# A nanobody against RelE, mutation by mutation

Our target is RelE from an Actinomycetes bacterium, the toxin of a toxin–antitoxin addiction module. The site we are looking at combines strands, neighbouring loops and the end of a helix.

Target sequence: MNNVYLTAAAFDDLQLIHRKDPRISRLVLKKIIQISRGPRMGEALHGELVGFRKAVVGDNHWRIVWRVTTDSLGHEIVEIAEIWAIGARSNAQVYQEMRKRLASVADNPDLLPLSQLVELFEKKFRT

Starting nanobody: QVQLVESGGGLVQAGGSLRLSCAASGFIFSKFTMYWYRQAPGKEREWVAAIDGEEGTQEYADSVKGRFTISRDNAKNTVYLQMNSLKPEDTAVYYCYVLDRRSYWGQGTQVTVSA

Predicted starting complex, target first:
Amino acid sequence: MNNVYLTAAAFDDLQLIHRKDPRISRLVLKKIIQISRGPRMGEALHGELVGFRKAVVGDNHWRIVWRVTTDSLGHEIVEIAEIWAIGARSNAQVYQEMRKRLASVADNPDLLPLSQLVELFEKKFRT
Amino acid sequence: QVQLVESGGGLVQAGGSLRLSCAASGFIFSKFTMYWYRQAPGKEREWVAAIDGEEGTQEYADSVKGRFTISRDNAKNTVYLQMNSLKPEDTAVYYCYVLDRRSYWGQGTQVTVSA
Repeated sequence: MNNVYLTAAAFDDLQLIHRKDPRISRLVLKKIIQISRGPRMGEALHGELVGFRKAVVGDNHWRIVWRVTTDSLGHEIVEIAEIWAIGARSNAQVYQEMRKRLASVADNPDLLPLSQLVELFEKKFRT
Repeated sequence: QVQLVESGGGLVQAGGSLRLSCAASGFIFSKFTMYWYRQAPGKEREWVAAIDGEEGTQEYADSVKGRFTISRDNAKNTVYLQMNSLKPEDTAVYYCYVLDRRSYWGQGTQVTVSA
């Protein structure tokens, strides 16, 4: 199973999804786990987005975009780049958002580990 | 630290050719998609070509397809852009790019195509 990280933008996507409907964020997390076990699943993207892959979540209601990269030690990592509702964006809007994220000069120097998100999504218990 | 250094730009007449190079360091080059972008004066930066690291799949913007060829040499950590049949509208600063946790851009190399 590969280590999974999210871009800051994808982290924001999933946080927004979770705030609106935690049932959907749980389905997204299940798909992310499947991707971590077999990261070359789904459909390869082309054009400016070559190197990325996409798959559907929740009976074709949501899509997730990722790529396989490596850390500095050569270990494969799964980098989640975008998550959106099918029908909430046109195909052109999805491509433009990914192009923006890909070519952005704005720095977000760290990928966020999936474990950080899981911790945020669980309810806190006071002791 | 990731570094990208472009070279090979210059002045060339329309119909001519140039080959750009981008020397890369600070990451496992063979595992990453490498990109060329360009920016003409007064215009937004635009994508030109990409080559993925796993299969070496080459992709091009429509404006350069058939005239430009992207390639890589993983032994030299270098990506190339062969530009043929150059037109004045190809005049721009050309940038090498990689997304390795964050965006990294080279300094750019000027390409000027005279009529």

Every structure and binding effect here is computed, and none is measured. Numbering runs sequentially along each chain, with no antibody scheme.

At the outset, the binder's CDR1 rests on target Thr69 and Thr70. CDR2 and nearby framework residues meet the target loop from His46 to Val50, while CDR3 reaches target Arg67, Leu102 and the loop beyond. Each variant is made from the best design so far, which we call the template.

## The strands and the loop around Val50

We begin with binder Ile28→Phe in CDR1 and Asp100→Glu in CDR3, and predicted binding is improved. The isoleucine only grazes target Thr70, Asp71 and Gly74, whereas the phenylalanine lies against Leu73 and Gly74. Binder position 100 goes from a marginal contact with target Arg67 to a hydrogen bond through its own backbone. Either change could be responsible, and both enter the template.

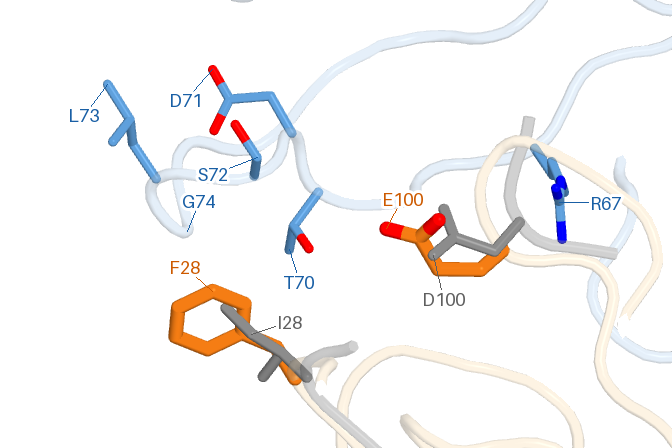
Ile28→Phe and Asp100→Glu near target Arg67, Leu73 and Gly74, with old side chains gray, new ones orange and target residues blue. Dashes in these pictures mark polar contacts in a single prediction; the text follows the consensus of the predictions, so the two can differ.

With Phe32→His in CDR1, computed binding goes down. Histidine trades the phenyl ring's packing against target Thr69 for a hydrogen bond, and binder Tyr37 loses contact with target Ala103. A polar group must give up water to make such a bond, so the exchange may not repay the lost packing.

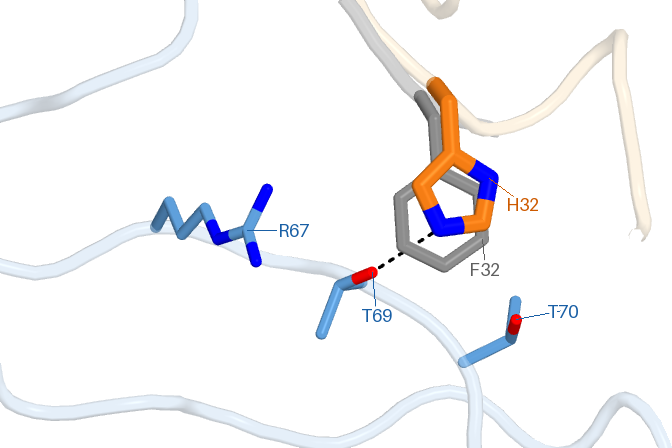
Phe32→His beside target Arg67, Thr69 and Thr70.

Thr57→Ser in CDR2 leaves predicted binding about unchanged. Without threonine's methyl group, the side chain hardly reaches target Val50, and binder Asp52 also stops packing there. These contacts seem to contribute little, and the template keeps its threonine.

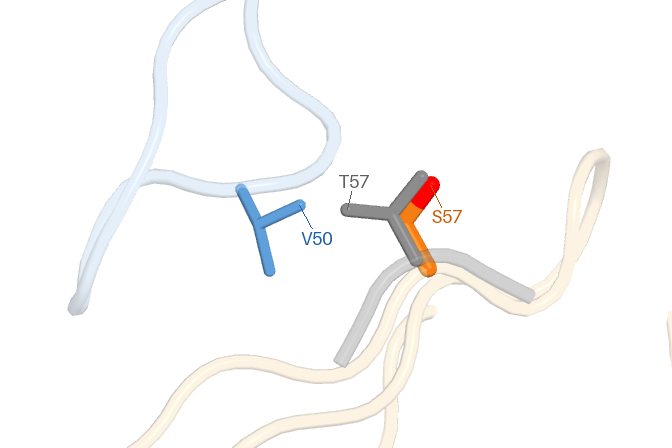
Thr57→Ser beside target Val50.

Now take Glu59→Leu in CDR2 together with Arg102→Asn in CDR3. This variant is far less likely to bind, by the model. In the template, binder Glu59 hydrogen-bonds to target His46 and the backbone of Gly47, and lies against both and Val50. Binder Arg102 merely brushes target Asp107 and Asn108. The variant cannot be placed reliably. Leucine's side chain cannot hydrogen-bond, which makes it a suspect, but this pair alone does not separate the mutations.

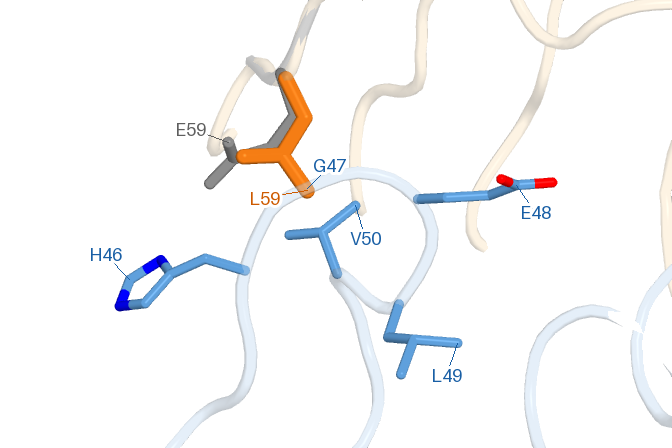
Glu59→Leu near target His46, Gly47 and Val50, with the variant laid onto the template's pose.

Back in CDR1, Phe32→Asn sharply reduces predicted binding. Packing against target Thr69 gives way to a faint contact with Thr70. Two hydrogen bonds also disappear, from binder Thr33 to the target's Val50 backbone and from the binder's Glu100 backbone to target Arg67. Together with the histidine result, this suggests that a large nonpolar ring helps seat the surrounding interface.

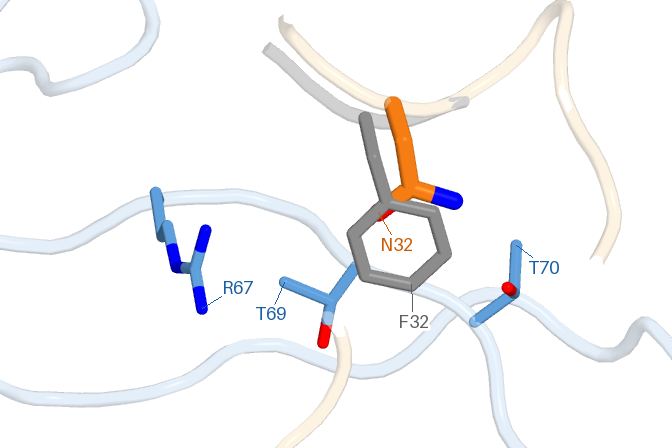
Phe32→Asn beside target Arg67, Thr69 and Thr70.

For Asp52→Thr in CDR2, computed binding stays about level. Both residues rest against target Val50. Binder Leu99 gains contact with target Val105, while binder Thr33 loses its bond to the Val50 backbone and binder Tyr37 leaves target Ala103. Gains and losses may cancel, and the template keeps Asp52.

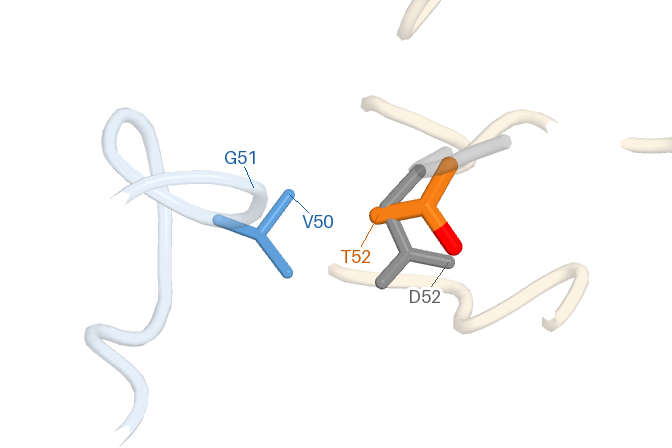
Asp52→Thr beside target Val50 and Gly51.

## The helix end and the acidic loop

What about binder Arg102→Asn alone? Predicted binding is improved, and the mutation joins the template. Asparagine, like arginine, only skims target Asp107 and Asn108, so the local contacts do not explain the gain. Farther away, binder Tyr35 now lies against target Glu48 and hydrogen-bonds to its backbone. We can also now attribute the earlier pair's drop to Glu59→Leu, the only difference between these two variants.

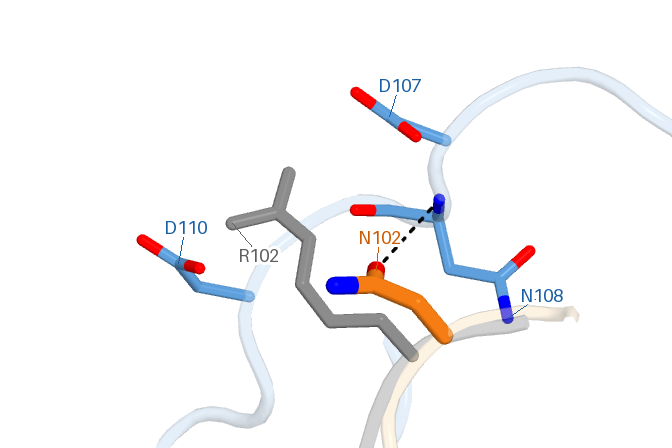
Arg102→Asn beside target Asp107, Asn108 and Asp110.

With Tyr35→Ile in CDR1, computed binding falls steeply. The template's tyrosine spans two parts of the site, touching target Glu48 and Leu102 and bonding to the Glu48 backbone. The variant has no dependable pose, so we can only infer that isoleucine, shorter and without a hydroxyl, cannot make that bridge.

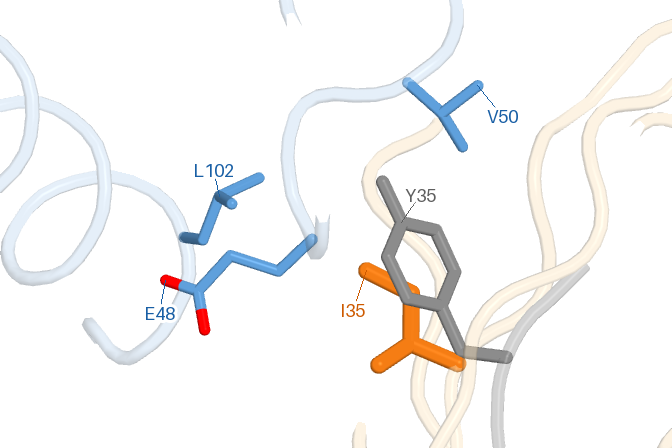
Tyr35→Ile with target Glu48, Val50 and Leu102.

Pairing Phe32→Val in CDR1 with Tyr97→Phe in CDR3 reduces predicted binding. Valine scarcely reaches target Thr69. Binder Phe97 still packs against target Leu102 but lacks the hydroxyl that bonds to its backbone, and binder Tyr35 loses its contacts with target Glu48. The result fits a preference for phenylalanine at binder position 32, although either mutation could carry the cost.

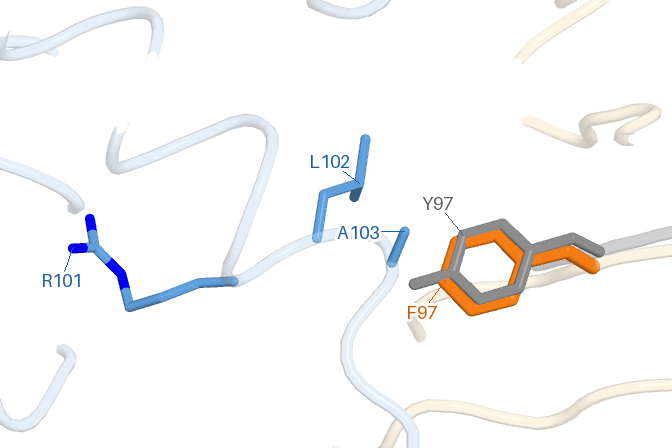
Tyr97→Phe beside target Arg101, Leu102 and Ala103.

Asn102→Asp in CDR3 makes the nanobody much less likely to bind, by the model. The asparagine sits at the edge of target Asp107 and Asn108, and the variant has no reliable placement. Aspartate has nearly the same shape but carries a negative charge, so repulsion from a target loop containing Asp107 and Asp110 is a reasonable inference.

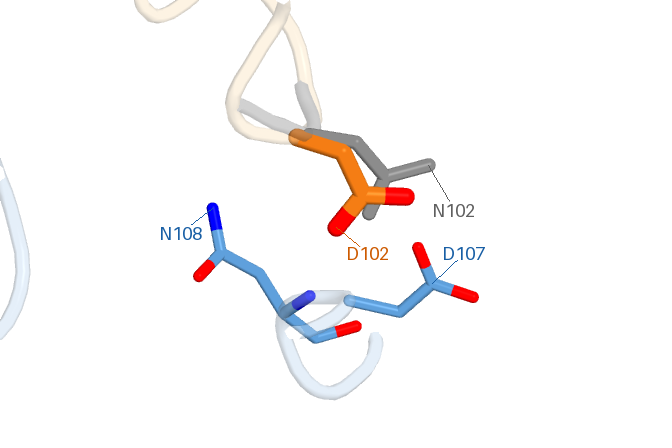
Asn102→Asp near target Asp107 and Asn108, with the variant laid onto the template's pose.

One binder residue along, Ser103→Tyr sends computed binding down. Serine hydrogen-bonds to the backbone of target Ser104, whereas tyrosine lies against target Val105 and Ala106. A salt bridge from binder Lys31 to target Glu76 is lost too. A small hydroxyl-bearing residue appears to suit this stretch of backbone better than a bulky ring.

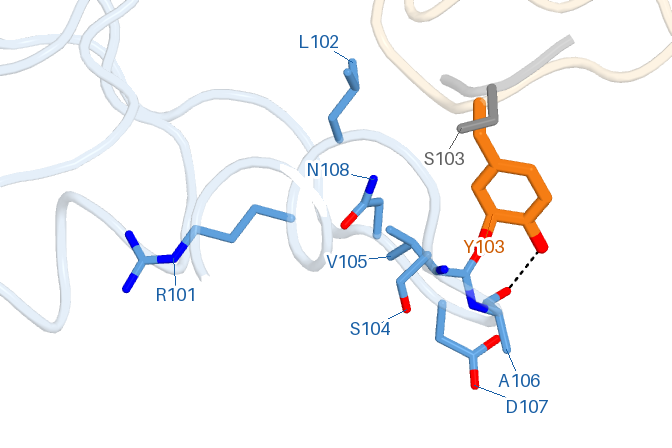
Ser103→Tyr beside target Ser104, Val105 and Ala106.

Also in CDR3, Arg101→Tyr greatly reduces predicted binding. The arginine makes only glancing contact with target Asn108 and Leu111, yet the variant cannot be positioned with confidence. Those contacts do not explain so large an effect. Removing a positive charge near the target's acidic loop may matter, as may introducing a rigid ring.

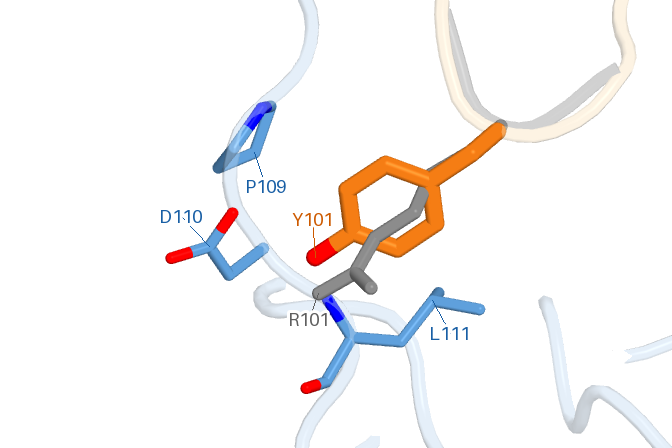
Arg101→Tyr near target Pro109, Asp110 and Leu111, with the variant laid onto the template's pose.

## Across the site, from His46 to Leu111

Combine Glu59→Leu in CDR2 with Asn102→Leu in CDR3, and computed binding goes far down. No trustworthy pose emerges. Leucine cannot reproduce the glutamate's hydrogen bonds to target His46 and Gly47, and we have already seen that mutation's cost. We therefore learn little about a leucine facing target Asp107 and Asn108.

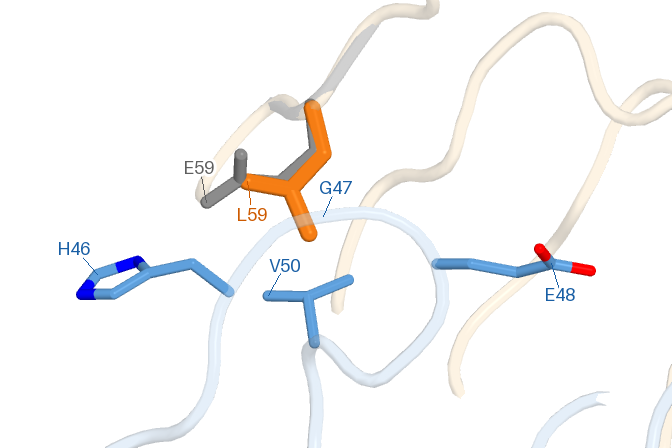
Glu59→Leu near target His46, Gly47, Glu48 and Val50, with the variant laid onto the template's pose.

The variant with Asp52→Val in CDR2 and Arg101→Lys in CDR3 is less likely to bind, by the model. Valine turns a slight contact with target Val50 into packing, while lysine keeps the positive charge and grazes target Pro109, Asp110 and Leu111. Elsewhere, binder Lys31 loses its salt bridge to target Glu76, and binder Thr33 and Tyr35 lose their bonds to the target backbone. Those losses may outweigh the packing, but we cannot assign them to either mutation.

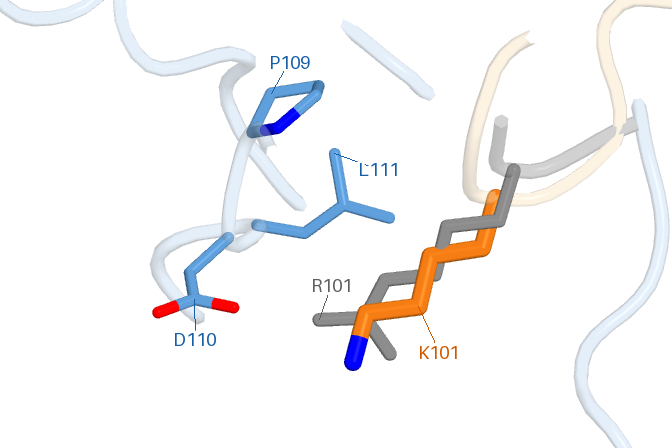
Arg101→Lys beside target Pro109, Asp110 and Leu111.

With Tyr97→Met in CDR3, computed binding goes up, and this becomes the template. Methionine keeps the packing against target Leu102 and gives up the hydrogen bond to its backbone, which binder Ser103 now supplies. Binder Asn102 also settles against target Asp107, though binder Tyr35 loses its contacts with target Glu48. Perhaps the flexible side chain lets CDR3 fit more closely. The earlier Phe97 keeps a rigid ring, but its accompanying mutation prevents a clean comparison.

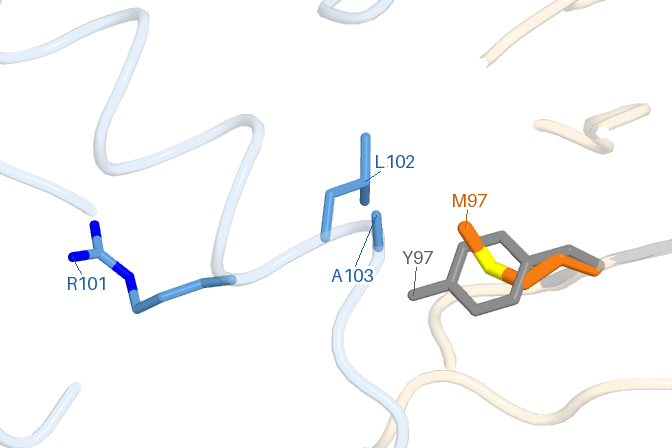
Tyr97→Met beside target Arg101, Leu102 and Ala103.

Next come Phe28→Asn in CDR1 and Leu99→Ala in CDR3, and predicted binding is strongly reduced. In the template, the phenylalanine covers target Leu73 and Gly74, while the leucine touches target Arg67 and Leu102 and bonds to Arg67 through its backbone. Neither replacement holds a consistent contact, and the nanobody shifts. Binder Lys31 leaves target Thr70, and binder Arg101 and Asn102 lose hydrogen bonds to target Asn108 and Asp107, respectively. One or both hydrophobic side chains probably anchor the pose.

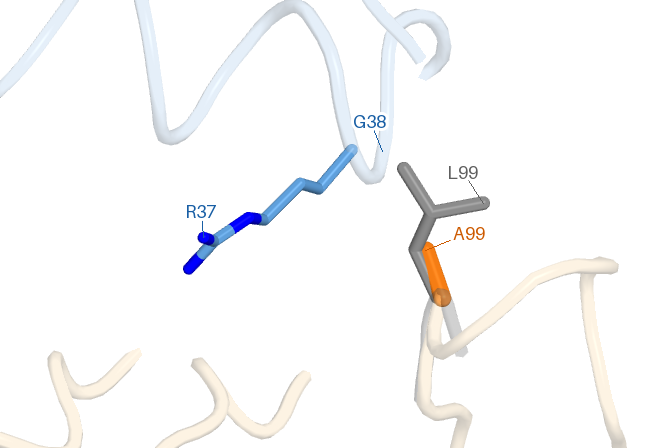
Leu99→Ala with target Arg37 and Gly38, showing the old binder laid onto the new pose.

Glu59→Ser in CDR2 brings a large drop in computed binding. Serine still touches target Gly47 and bonds to its backbone, but no longer reaches His46 or Val50. Binder Tyr37 and Met97 lose their packing against target Glu48 and Leu102, and binder Arg101 loses its backbone bond to target Asn108. Taking serine and leucine together, this position seems to need both reach and hydrogen bonding.

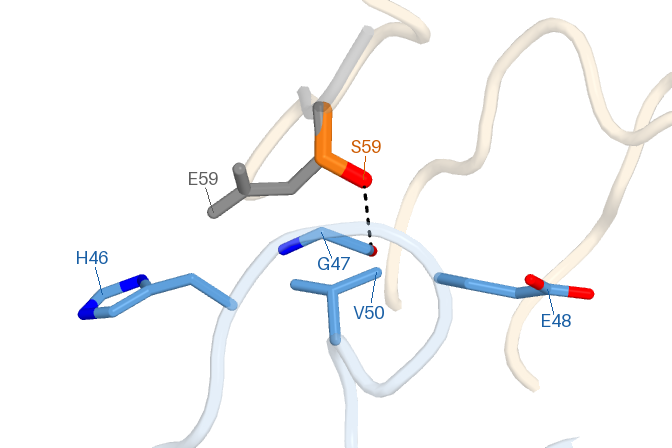
Glu59→Ser beside target His46, Gly47, Glu48 and Val50.

Ala50→Tyr, also in CDR2, leaves the nanobody far less likely to bind, by the model. Alanine makes only light contact with target Gly47 and Val50, and the variant yields no credible pose. A light contact need not mean spare room, and the ring probably crowds the target loop.

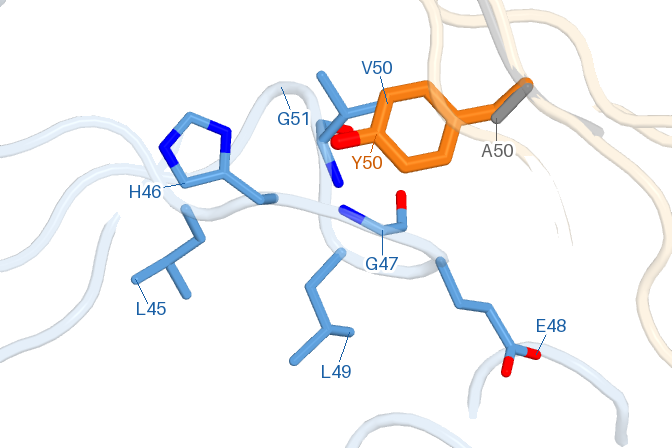
Ala50→Tyr near target Leu45 through Gly51, with the variant laid onto the template's pose.

## The whole interface

The best design overall carries Ile28→Phe, Tyr97→Met, Asp100→Glu and Arg102→Asn. Its predicted binding is much improved over the start, and its interface is modelled with confidence.

Final nanobody: QVQLVESGGGLVQAGGSLRLSCAASGFFFSKFTMYWYRQAPGKEREWVAAIDGEEGTQEYADSVKGRFTISRDNAKNTVYLQMNSLKPEDTAVYYCMVLERNSYWGQGTQVTVSA

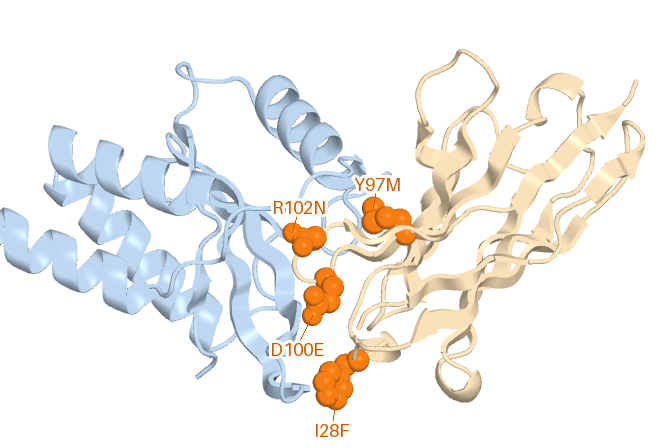
The final complex, with the target pale blue, the binder pale orange and side chains that differ from the start as orange spheres.

So what does this target want? At its His46 loop, the predictions favor a long hydrogen-bonding glutamate at binder position 59 and a small residue at 50. Along the target's strand and adjoining loop, they favor binder Phe32 against Thr69, and probably Phe28 against Leu73. Around target Leu102, they favor the binder's aromatic Tyr35, flexible Met97 and probably Leu99, though positions 28 and 99 change only in pairs. Toward the acidic loop, the preferred binder residues are a positive Arg101, a neutral polar Asn102 and a small Ser103.

Binder positions 52 and 57 tolerate the modest single changes tried. The predictions argue against shrinking the hydrophobic anchors, shortening Glu59 or making it nonpolar, placing a negative charge at binder position 102, and putting a bulky ring at 50, 101 or 103.